Designing a Minibinder Against the Mrr Domain of a Type IV Restriction Endonuclease

The target is the Mrr domain-containing protein, a type IV restriction endonuclease from Bacillales.

Target sequence: MKKFDVDSKEVPIDILSDYILKNPEKIYGIHHNKMEELVGSVFKEHYNCEVHHVGMSGDGGKDLILIESDKSIVVQVKRRQSRSKTETASCVRDLIGATLLNGSRDCIFVSTADHFSKQSIKHKEDALAMEIIDSFELFDIDKFMGVLNLHTSEREKLWKELIEIK

Starting binder, 75 residues: SRLARLSAAQRDAFLSQVKLWGFELYFEEGGSEESFFAFLEELERAANEALDRPMTEDDLREMVRRTYDNFEASQ

Folding the sequences together gives this model.
Amino acid sequence: MKKFDVDSKEVPIDILSDYILKNPEKIYGIHHNKMEELVGSVFKEHYNCEVHHVGMSGDGGKDLILIESDKSIVVQVKRRQSRSKTETASCVRDLIGATLLNGSRDCIFVSTADHFSKQSIKHKEDALAMEIIDSFELFDIDKFMGVLNLHTSEREKLWKELIEIK
Amino acid sequence: SRLARLSAAQRDAFLSQVKLWGFELYFEEGGSEESFFAFLEELERAANEALDRPMTEDDLREMVRRTYDNFEASQ
Repeated sequence: MKKFDVDSKEVPIDILSDYILKNPEKIYGIHHNKMEELVGSVFKEHYNCEVHHVGMSGDGGKDLILIESDKSIVVQVKRRQSRSKTETASCVRDLIGATLLNGSRDCIFVSTADHFSKQSIKHKEDALAMEIIDSFELFDIDKFMGVLNLHTSEREKLWKELIEIK
Repeated sequence: SRLARLSAAQRDAFLSQVKLWGFELYFEEGGSEESFFAFLEELERAANEALDRPMTEDDLREMVRRTYDNFEASQ
């Protein structure tokens, strides 16, 4: 009998989202496909957009595509297996390439790393200054968890309004 | 009942919280992966019934435990 695991495909993504918020260290142990689903779920609400999970089809270094109005945003997701202090500049360069090859000008990198290297941030700034990228967001673990927490706090207010307090 | 005028957002937040408590209990008790979705369906039904009357958080947690115990007994 297969042992039950929090990243099982039987666990709905909204339940995983709330569980990770309460147990943030568990994010480093989930399967990379599940991490991509989690990011997609959070960004669907945060950006109020369509989300297409494309990474499982081998679509040239894209994990998600967000559709907002009539633009597409290329998203890459990197789940590290342990705490890493710094996300590498090569990953950010790969995202720029994937975005342009997709015919897009908008991109997001999400990493569970502690932060992005100075060279990664410079690549983002250079791409924006050169006007080859119109929007470019870098999410380290703290920024991603902040977005997750914002939406969960709103839900908590709503359900607590429904109960009697003793 | 004053709960008859719930917004969709309030209902969704309530159901999500009850399901989270159900998941935590199910995981802690070592429930099988194959039965998890069926347990969540039972729990959602119980949660919807609970919306018709005033309940405390303790009442809801007890409802979750009772739903789990009944589910496991039926398996």

Structures and binding effects alike are computed here, not measured, so experiments may show something different.

The first reference is the starting design, and the first mutant carries one edit in helix 1 of the binder, tyrosine 26 to leucine. Tyr26 packs against the target's Phe4. Computed binding is essentially unchanged, and the reference stays. Leu26 makes no steady contact with the target, but binder Gly31 gains a backbone-to-backbone hydrogen bond with Phe4 and binder Phe36 now reaches Pro12. These gains probably make up for the lost ring.

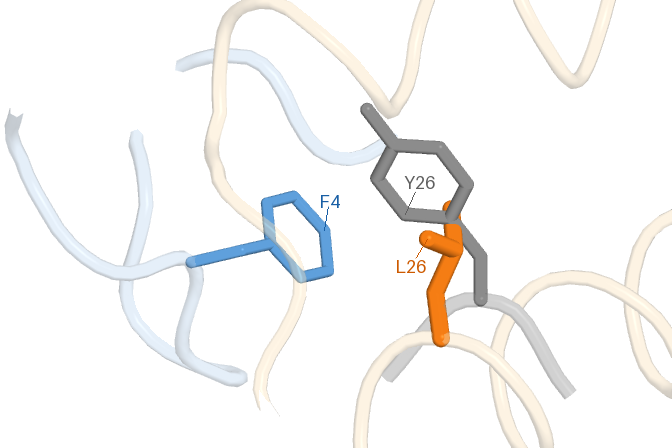
Close-up of tyrosine 26 to leucine beside the target's Phe4, with the old side chain in gray, the new one in orange and the target in blue. Each close-up shows one of several predicted models, with close polar atoms joined by dashes; the description keeps to bonds found in a majority of the models.

The next mutant combines three edits: serine 16 to leucine and leucine 20 to lysine, both in helix 1, and proline 54 to tyrosine in a loop. Ser16 only grazes the target's Asp14, Leu20 packs on Asp18 and Tyr19, and Pro54 rests on Glu164. The mutant ranks level with the reference, which is kept. Leu16 now packs on Asp14, Tyr54 stays on Glu164, and Lys20 forms a salt bridge with Asp18 but gives up Tyr19 and sits near the like-charged Arg155. Gains and losses may cancel, though the edits cannot be separated.

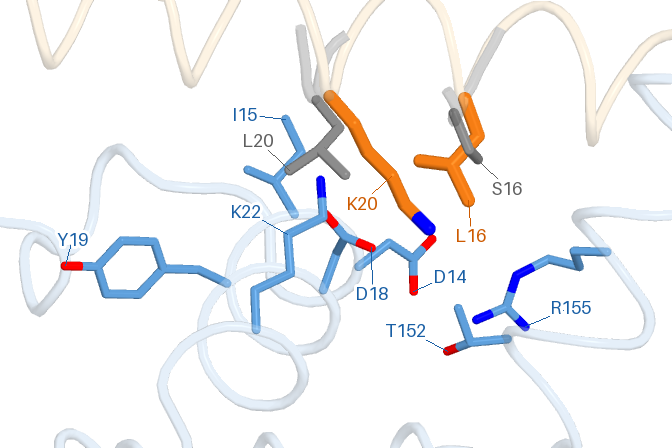
Close-up of serine 16 to leucine and leucine 20 to lysine, near the target's Asp14, Asp18, Tyr19 and Arg155.

Now a single edit, glutamine 17 to tyrosine, in the middle of helix 1. Gln17 packs on the target's Trp159 and hydrogen-bonds to it. Predicted affinity decreases sharply, and the edit is dropped. The model no longer places the binder with confidence, so there are no new contacts to read. One plausible reason is that the bulkier aromatic ring does not fit where glutamine does.

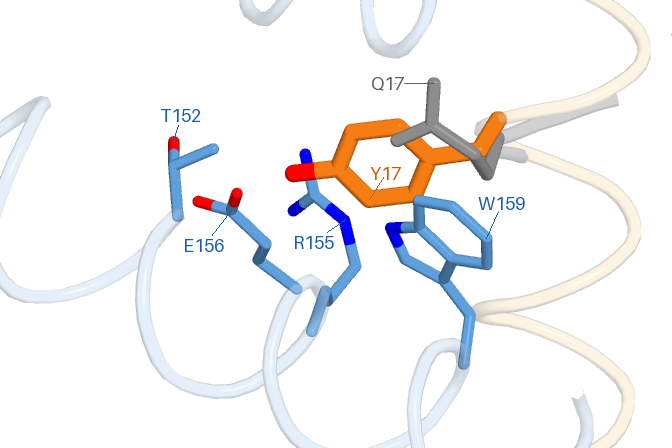
Close-up of glutamine 17 to tyrosine, near the target's Arg155 and Trp159.

In helix 3, leucine 60 to glutamate replaces a greasy residue that only brushes the target's Ile163. The modelled interface deteriorates, and the reference stands. Glu60 does hydrogen-bond to Trp159, but Gln10 loses its hydrogen bond to Glu161, Gln17 loses its own to Trp159, and the backbone pairing of Met55 with Glu164 disappears. The new polar contact probably does not repay those losses.

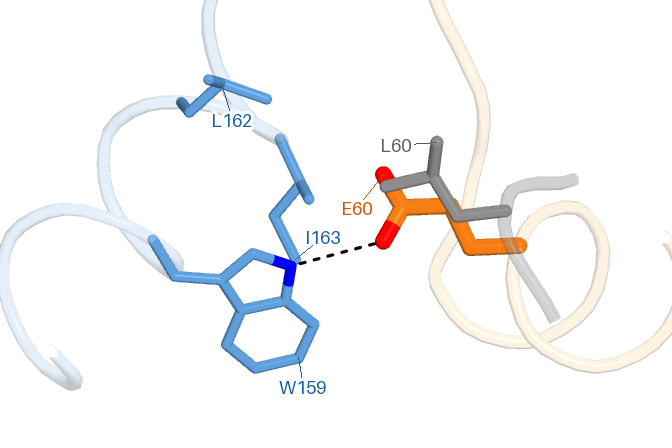
Close-up of leucine 60 to glutamate, near the target's Trp159, Leu162 and Ile163.

Three edits come together next: glutamine 17 to phenylalanine, glutamate 33 to threonine in helix 2, and glutamate 57 to tryptophan in helix 3. Gln17 holds Trp159 as before; Glu33 packs on the target's Phe4, Ser8 and Glu10 and hydrogen-bonds to Ser8; Glu57 lightly touches Trp159, Ile163 and Glu164. This mutant ranks far worse and is set aside. Its predicted placement is too uncertain to give contacts, and no single edit can be blamed, although a large ring at position 17 again accompanies a steep fall.

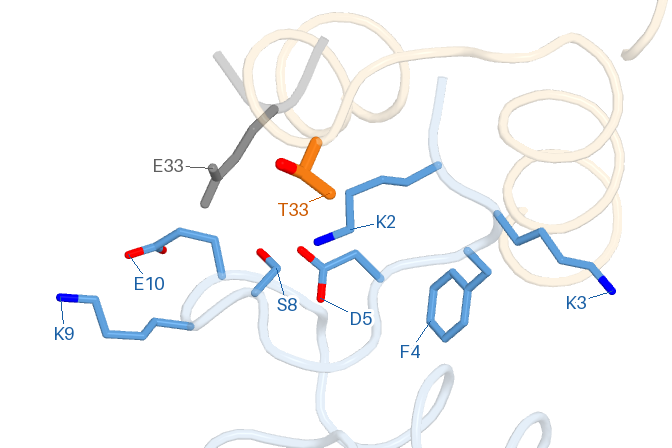
Close-up of glutamate 33 to threonine, near the target's Phe4, Ser8 and Glu10.

Position 16 returns, this time alone, as serine 16 to arginine. In the reference, Ser16 makes only slight contact with Asp14. Predicted affinity increases, and Arg16 is carried forward in the new reference. The long side chain packs on the target's Asp14 and Arg155 and forms a salt bridge with Asp18. Its positive charge suits this acidic patch, apparently enough to outweigh the nearby like charge of Arg155.

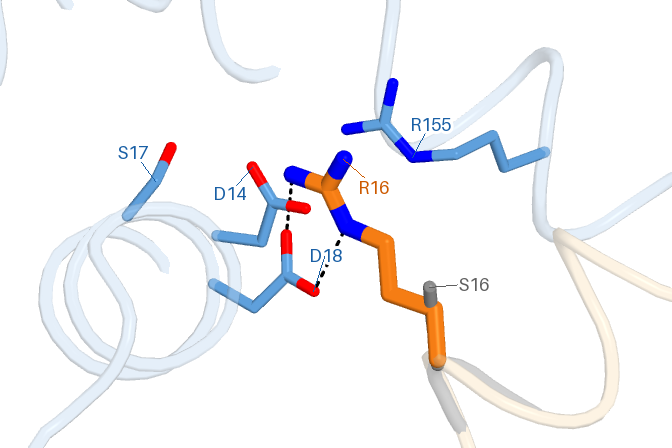
Close-up of serine 16 to arginine, near the target's Asp14, Asp18 and Arg155.

With Arg16 in place, glutamate 33 to lysine reverses a charge in helix 2, where Glu33 packs on the target's Phe4, Ser8 and Glu10 and hydrogen-bonds to Ser8. Computed binding hardly moves, so the reference is unchanged. Lys33 makes a salt bridge with Glu10, and binder Phe37 reaches Glu10 and Pro12. Against that, Arg2 loses its salt bridge with Glu164, Tyr26 leaves Phe4, and Phe27 leaves Val6. The better charge match seems to be offset by these losses.

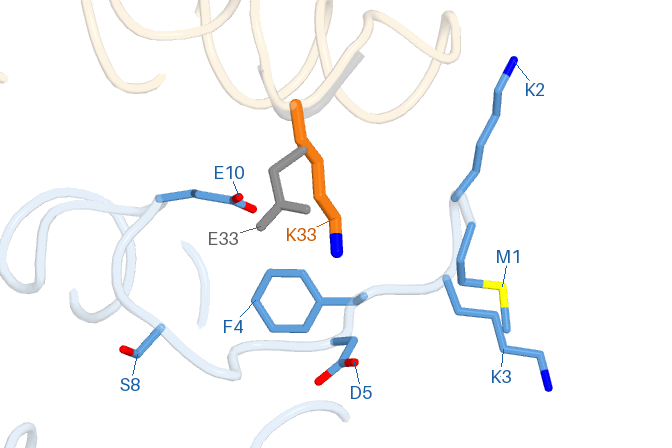
Close-up of glutamate 33 to lysine, near the target's Phe4, Ser8 and Glu10.

Another triple mutant changes arginine 16 back to serine, serine 32 to aspartate in a loop, and alanine 50 to glutamate in helix 2. Arg16 holds Asp14, Asp18 and Arg155; Ser32 packs on the target's Met1; Ala50 has no steady contact. The mutant ranks worse, and the reference keeps Arg16. Ser16 again barely meets Asp14, Asp32 stays on Met1, and Glu50 touches nothing steadily. Losing the salt bridge to Asp18 is a likely contributor, but the other edits may also play a part.

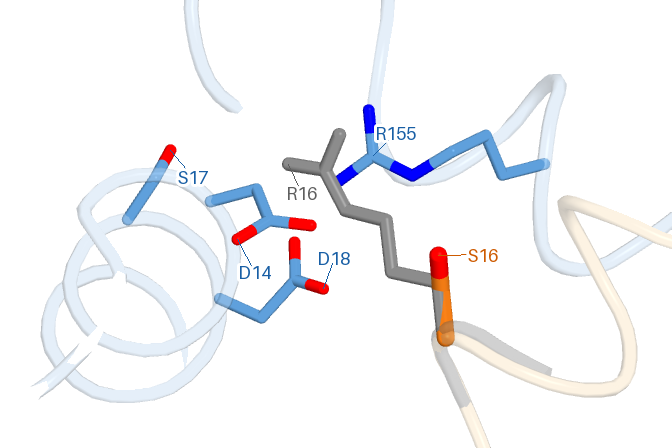
Close-up of arginine 16 to serine, near the target's Asp14, Asp18 and Arg155.

Next come arginine 2 to asparagine, arginine 16 to methionine, and leucine 40 to methionine. Arg2, in a loop, has a salt bridge with the target's Glu164; Arg16 has its acidic partners; Leu40, in helix 2, packs on Pro12 and Ile15. The modelled interface deteriorates badly, and all three edits are dropped. Asn2 finds no steady contact, Met16 keeps its packing but not its salt bridge, and Met40 only brushes Ile15. Glu24 also loses its salt bridge with Lys22. Lost charge pairing may explain part of the drop, but the edits cannot be told apart.

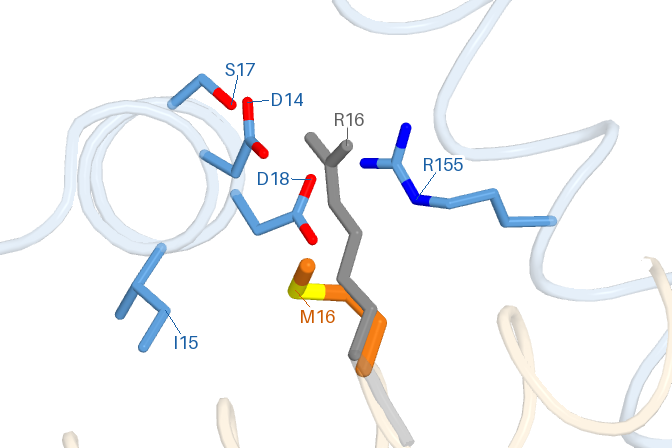
Close-up of arginine 16 to methionine, near the target's Asp14, Asp18 and Arg155.

Arginine 2 to glutamate then tests the loop position alone, removing the residue that pairs with Glu164. Computed binding stays about level, and the reference stays too. Glu2 has no steady contact, and Pro54, Met55 and Thr56 let go of Glu164. Meanwhile Phe14 reaches Ile163, Leu51 reaches Leu162, and Glu57 reaches Trp159. The binder's end seems able to trade one set of contacts for another.

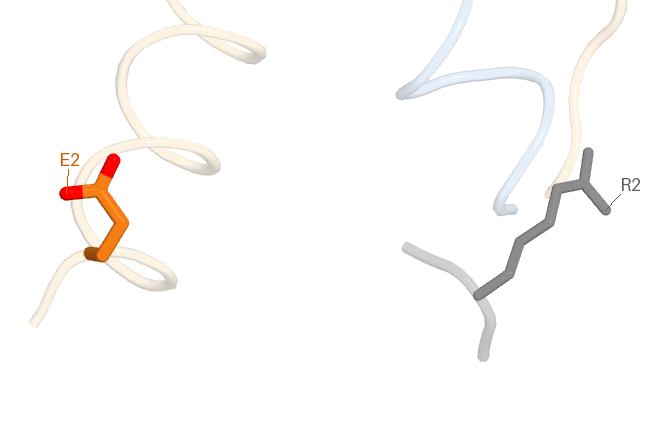
Close-up of arginine 2 to glutamate, with the old binder laid onto the new pose; no target residue is close enough to be drawn.

The following mutant trims three side chains: phenylalanine 27 to leucine in helix 1, and glutamate 33 to alanine and phenylalanine 36 to leucine in helix 2. Phe27 packs on the target's Phe4, Asp5, Val6 and Tyr19; Glu33 contacts Phe4, Ser8 and Glu10; Phe36 packs on Phe4, Glu10 and Val11. Predicted affinity goes up, and all three edits join Arg16 in the new reference. Leu27 keeps Phe4, Val6 and Tyr19, Ala33 keeps Phe4 and Glu10, and Leu36 keeps Glu10 and Val11. No contact is gained, so the contacts do not explain the improvement, nor do they show which edit matters.

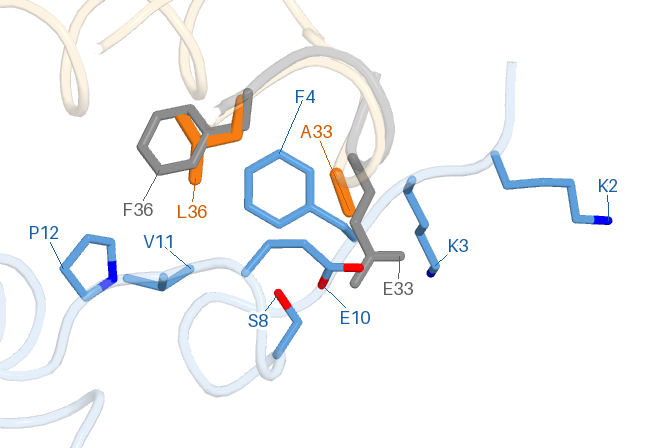
Close-up of glutamate 33 to alanine and phenylalanine 36 to leucine, near the target's Phe4, Ser8, Glu10 and Val11.

From this reference, one mutant combines arginine 2 to glutamine, tyrosine 26 to leucine, and leucine 51 to alanine in helix 2. The side chain of Arg2 now hydrogen-bonds to the backbone of the target's Leu162, Tyr26 packs on Phe4, and Leu51 grazes Leu162. Computed binding goes down, and the reference holds. Gln2 barely reaches Leu162, while Leu26 and Ala51 have no steady contact. Several small losses may add up here.

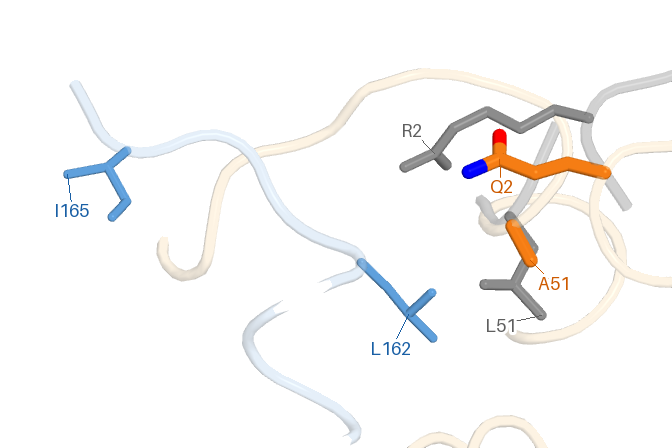
Close-up of arginine 2 to glutamine and leucine 51 to alanine, near the target's Leu162 and Ile165.

Glutamate 34 to lysine flips a charge in helix 2 at a residue with no steady target contact. The mutant ranks about even with the reference, which is retained. Lys34 has no steady contact either, so there is probably little for the change to disturb.

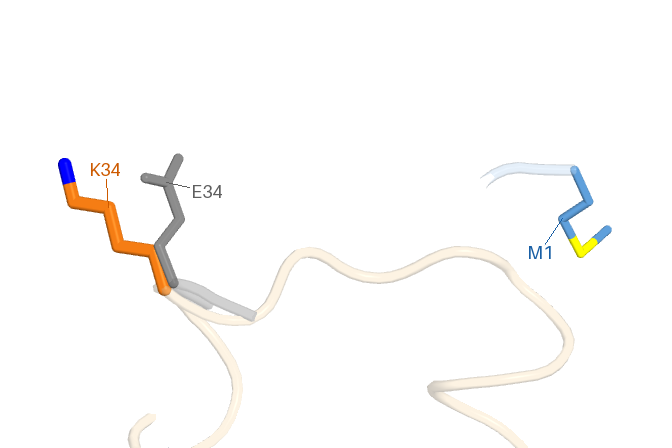
Close-up of glutamate 34 to lysine, near the target's Met1.

Helix 1 then takes three edits: glutamine 17 to asparagine, phenylalanine 23 to lysine, and glutamate 24 to isoleucine. Gln17 holds Trp159; Phe23 packs on the target's Phe4, Val6, Val11, Ile15 and Tyr19; Glu24 packs on Tyr19 and forms a salt bridge with Lys22. The mutant ranks far worse and is rejected. No reliable placement emerges, so new contacts cannot be described. A charged residue in Phe23's greasy pocket is a plausible problem, but the other two edits may be as costly.

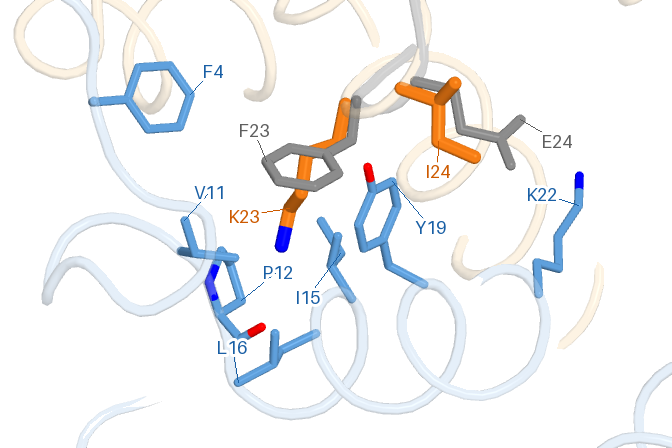
Close-up of phenylalanine 23 to lysine and glutamate 24 to isoleucine, with the variant laid onto the earlier design's pose, near the target's Phe4, Val11, Ile15, Tyr19 and Lys22.

Arginine 16 to aspartate is a single edit that reverses the charge. Arg16 now has salt bridges with both Asp14 and Asp18, and its side chain hydrogen-bonds to the backbone of Asp14. Predicted affinity decreases by a large margin, and Arg16 remains. Asp16 has only the like charge of Asp14 for a neighbor, and repulsion there is the likely cause.

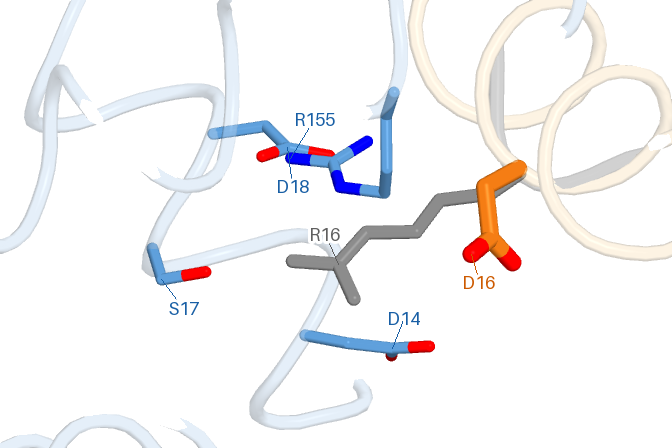
Close-up of arginine 16 to aspartate, near the target's Asp14, Asp18 and Arg155.

Another mutant joins phenylalanine 14 to histidine, phenylalanine 23 to leucine, and glutamate 57 to alanine. Phe14 packs on the target's Leu162, Phe23 fills its greasy pocket, and Glu57 skims Trp159 and Ile163. The modelled interface deteriorates greatly, so the reference is kept. His14 touches Leu162 and Trp159, Leu23 loses only Val6, and Ala57 still skims the same residues. Gln10 loses its hydrogen bond to Glu161, and Leu40 leaves Ile15. These modest changes do not fully account for so large a drop.

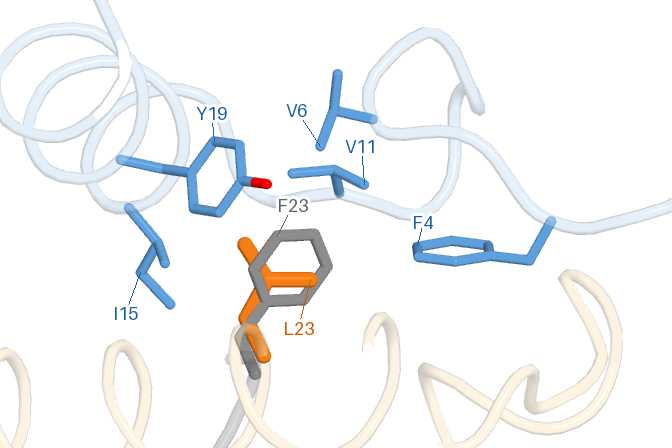
Close-up of phenylalanine 23 to leucine, near the target's Phe4, Val6, Val11, Ile15 and Tyr19.

Glutamate 24 to aspartate keeps the charge but shortens the side chain by one carbon. Glu24 packs on Tyr19 and Lys22 and has a salt bridge with Lys22. Computed binding falls steeply, and the edit is not kept. Asp24 has no steady contact, and the binder settles in a different pose. The shorter acid may simply not reach Lys22.

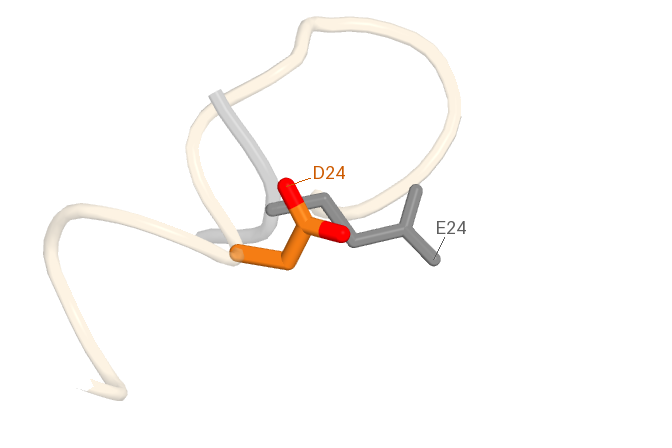
Close-up of glutamate 24 to aspartate, with the old binder laid onto the new pose; no target residue is close enough to be drawn.

The overall best is therefore the mutant that combines arginine 16 with leucine 27, alanine 33 and leucine 36, and it is predicted to bind far better than the starting design.

Final binder: SRLARLSAAQRDAFLRQVKLWGFELYLEEGGSAESLFAFLEELERAANEALDRPMTEDDLREMVRRTYDNFEASQ

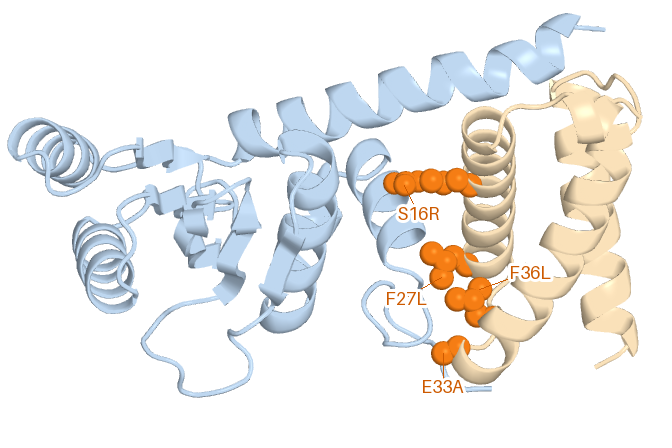
The whole final complex, target in pale blue and binder in pale orange, with the side chains that differ from the start shown as orange spheres.

What this target wants, according to the predictions, is a helix 1 with the right side chain at each contact. Position 16 favors a long, positive residue facing Asp14 and Asp18; arginine alone helps, and aspartate alone hurts badly. Position 24 favors glutamate opposite Lys22, and even aspartate is a poor substitute. Position 17 favors glutamine against Trp159: tyrosine alone is very costly, and phenylalanine and asparagine appear only in failing combinations. Position 23 probably wants phenylalanine in the greasy pocket around Phe4, Val11 and Ile15, though its replacements were never tested alone.

Leucine at 27 and 36 with alanine at 33 works as a set, with individual credit unknown. Leucine 60 is worth keeping. Positions 2, 26 and 34 each tolerate a single change, but altering 2 and 26 together with 51 is unfavorable. Above all, the predictions favor avoiding negative charge beside Asp14, large rings at position 17, and a shortened acid opposite Lys22.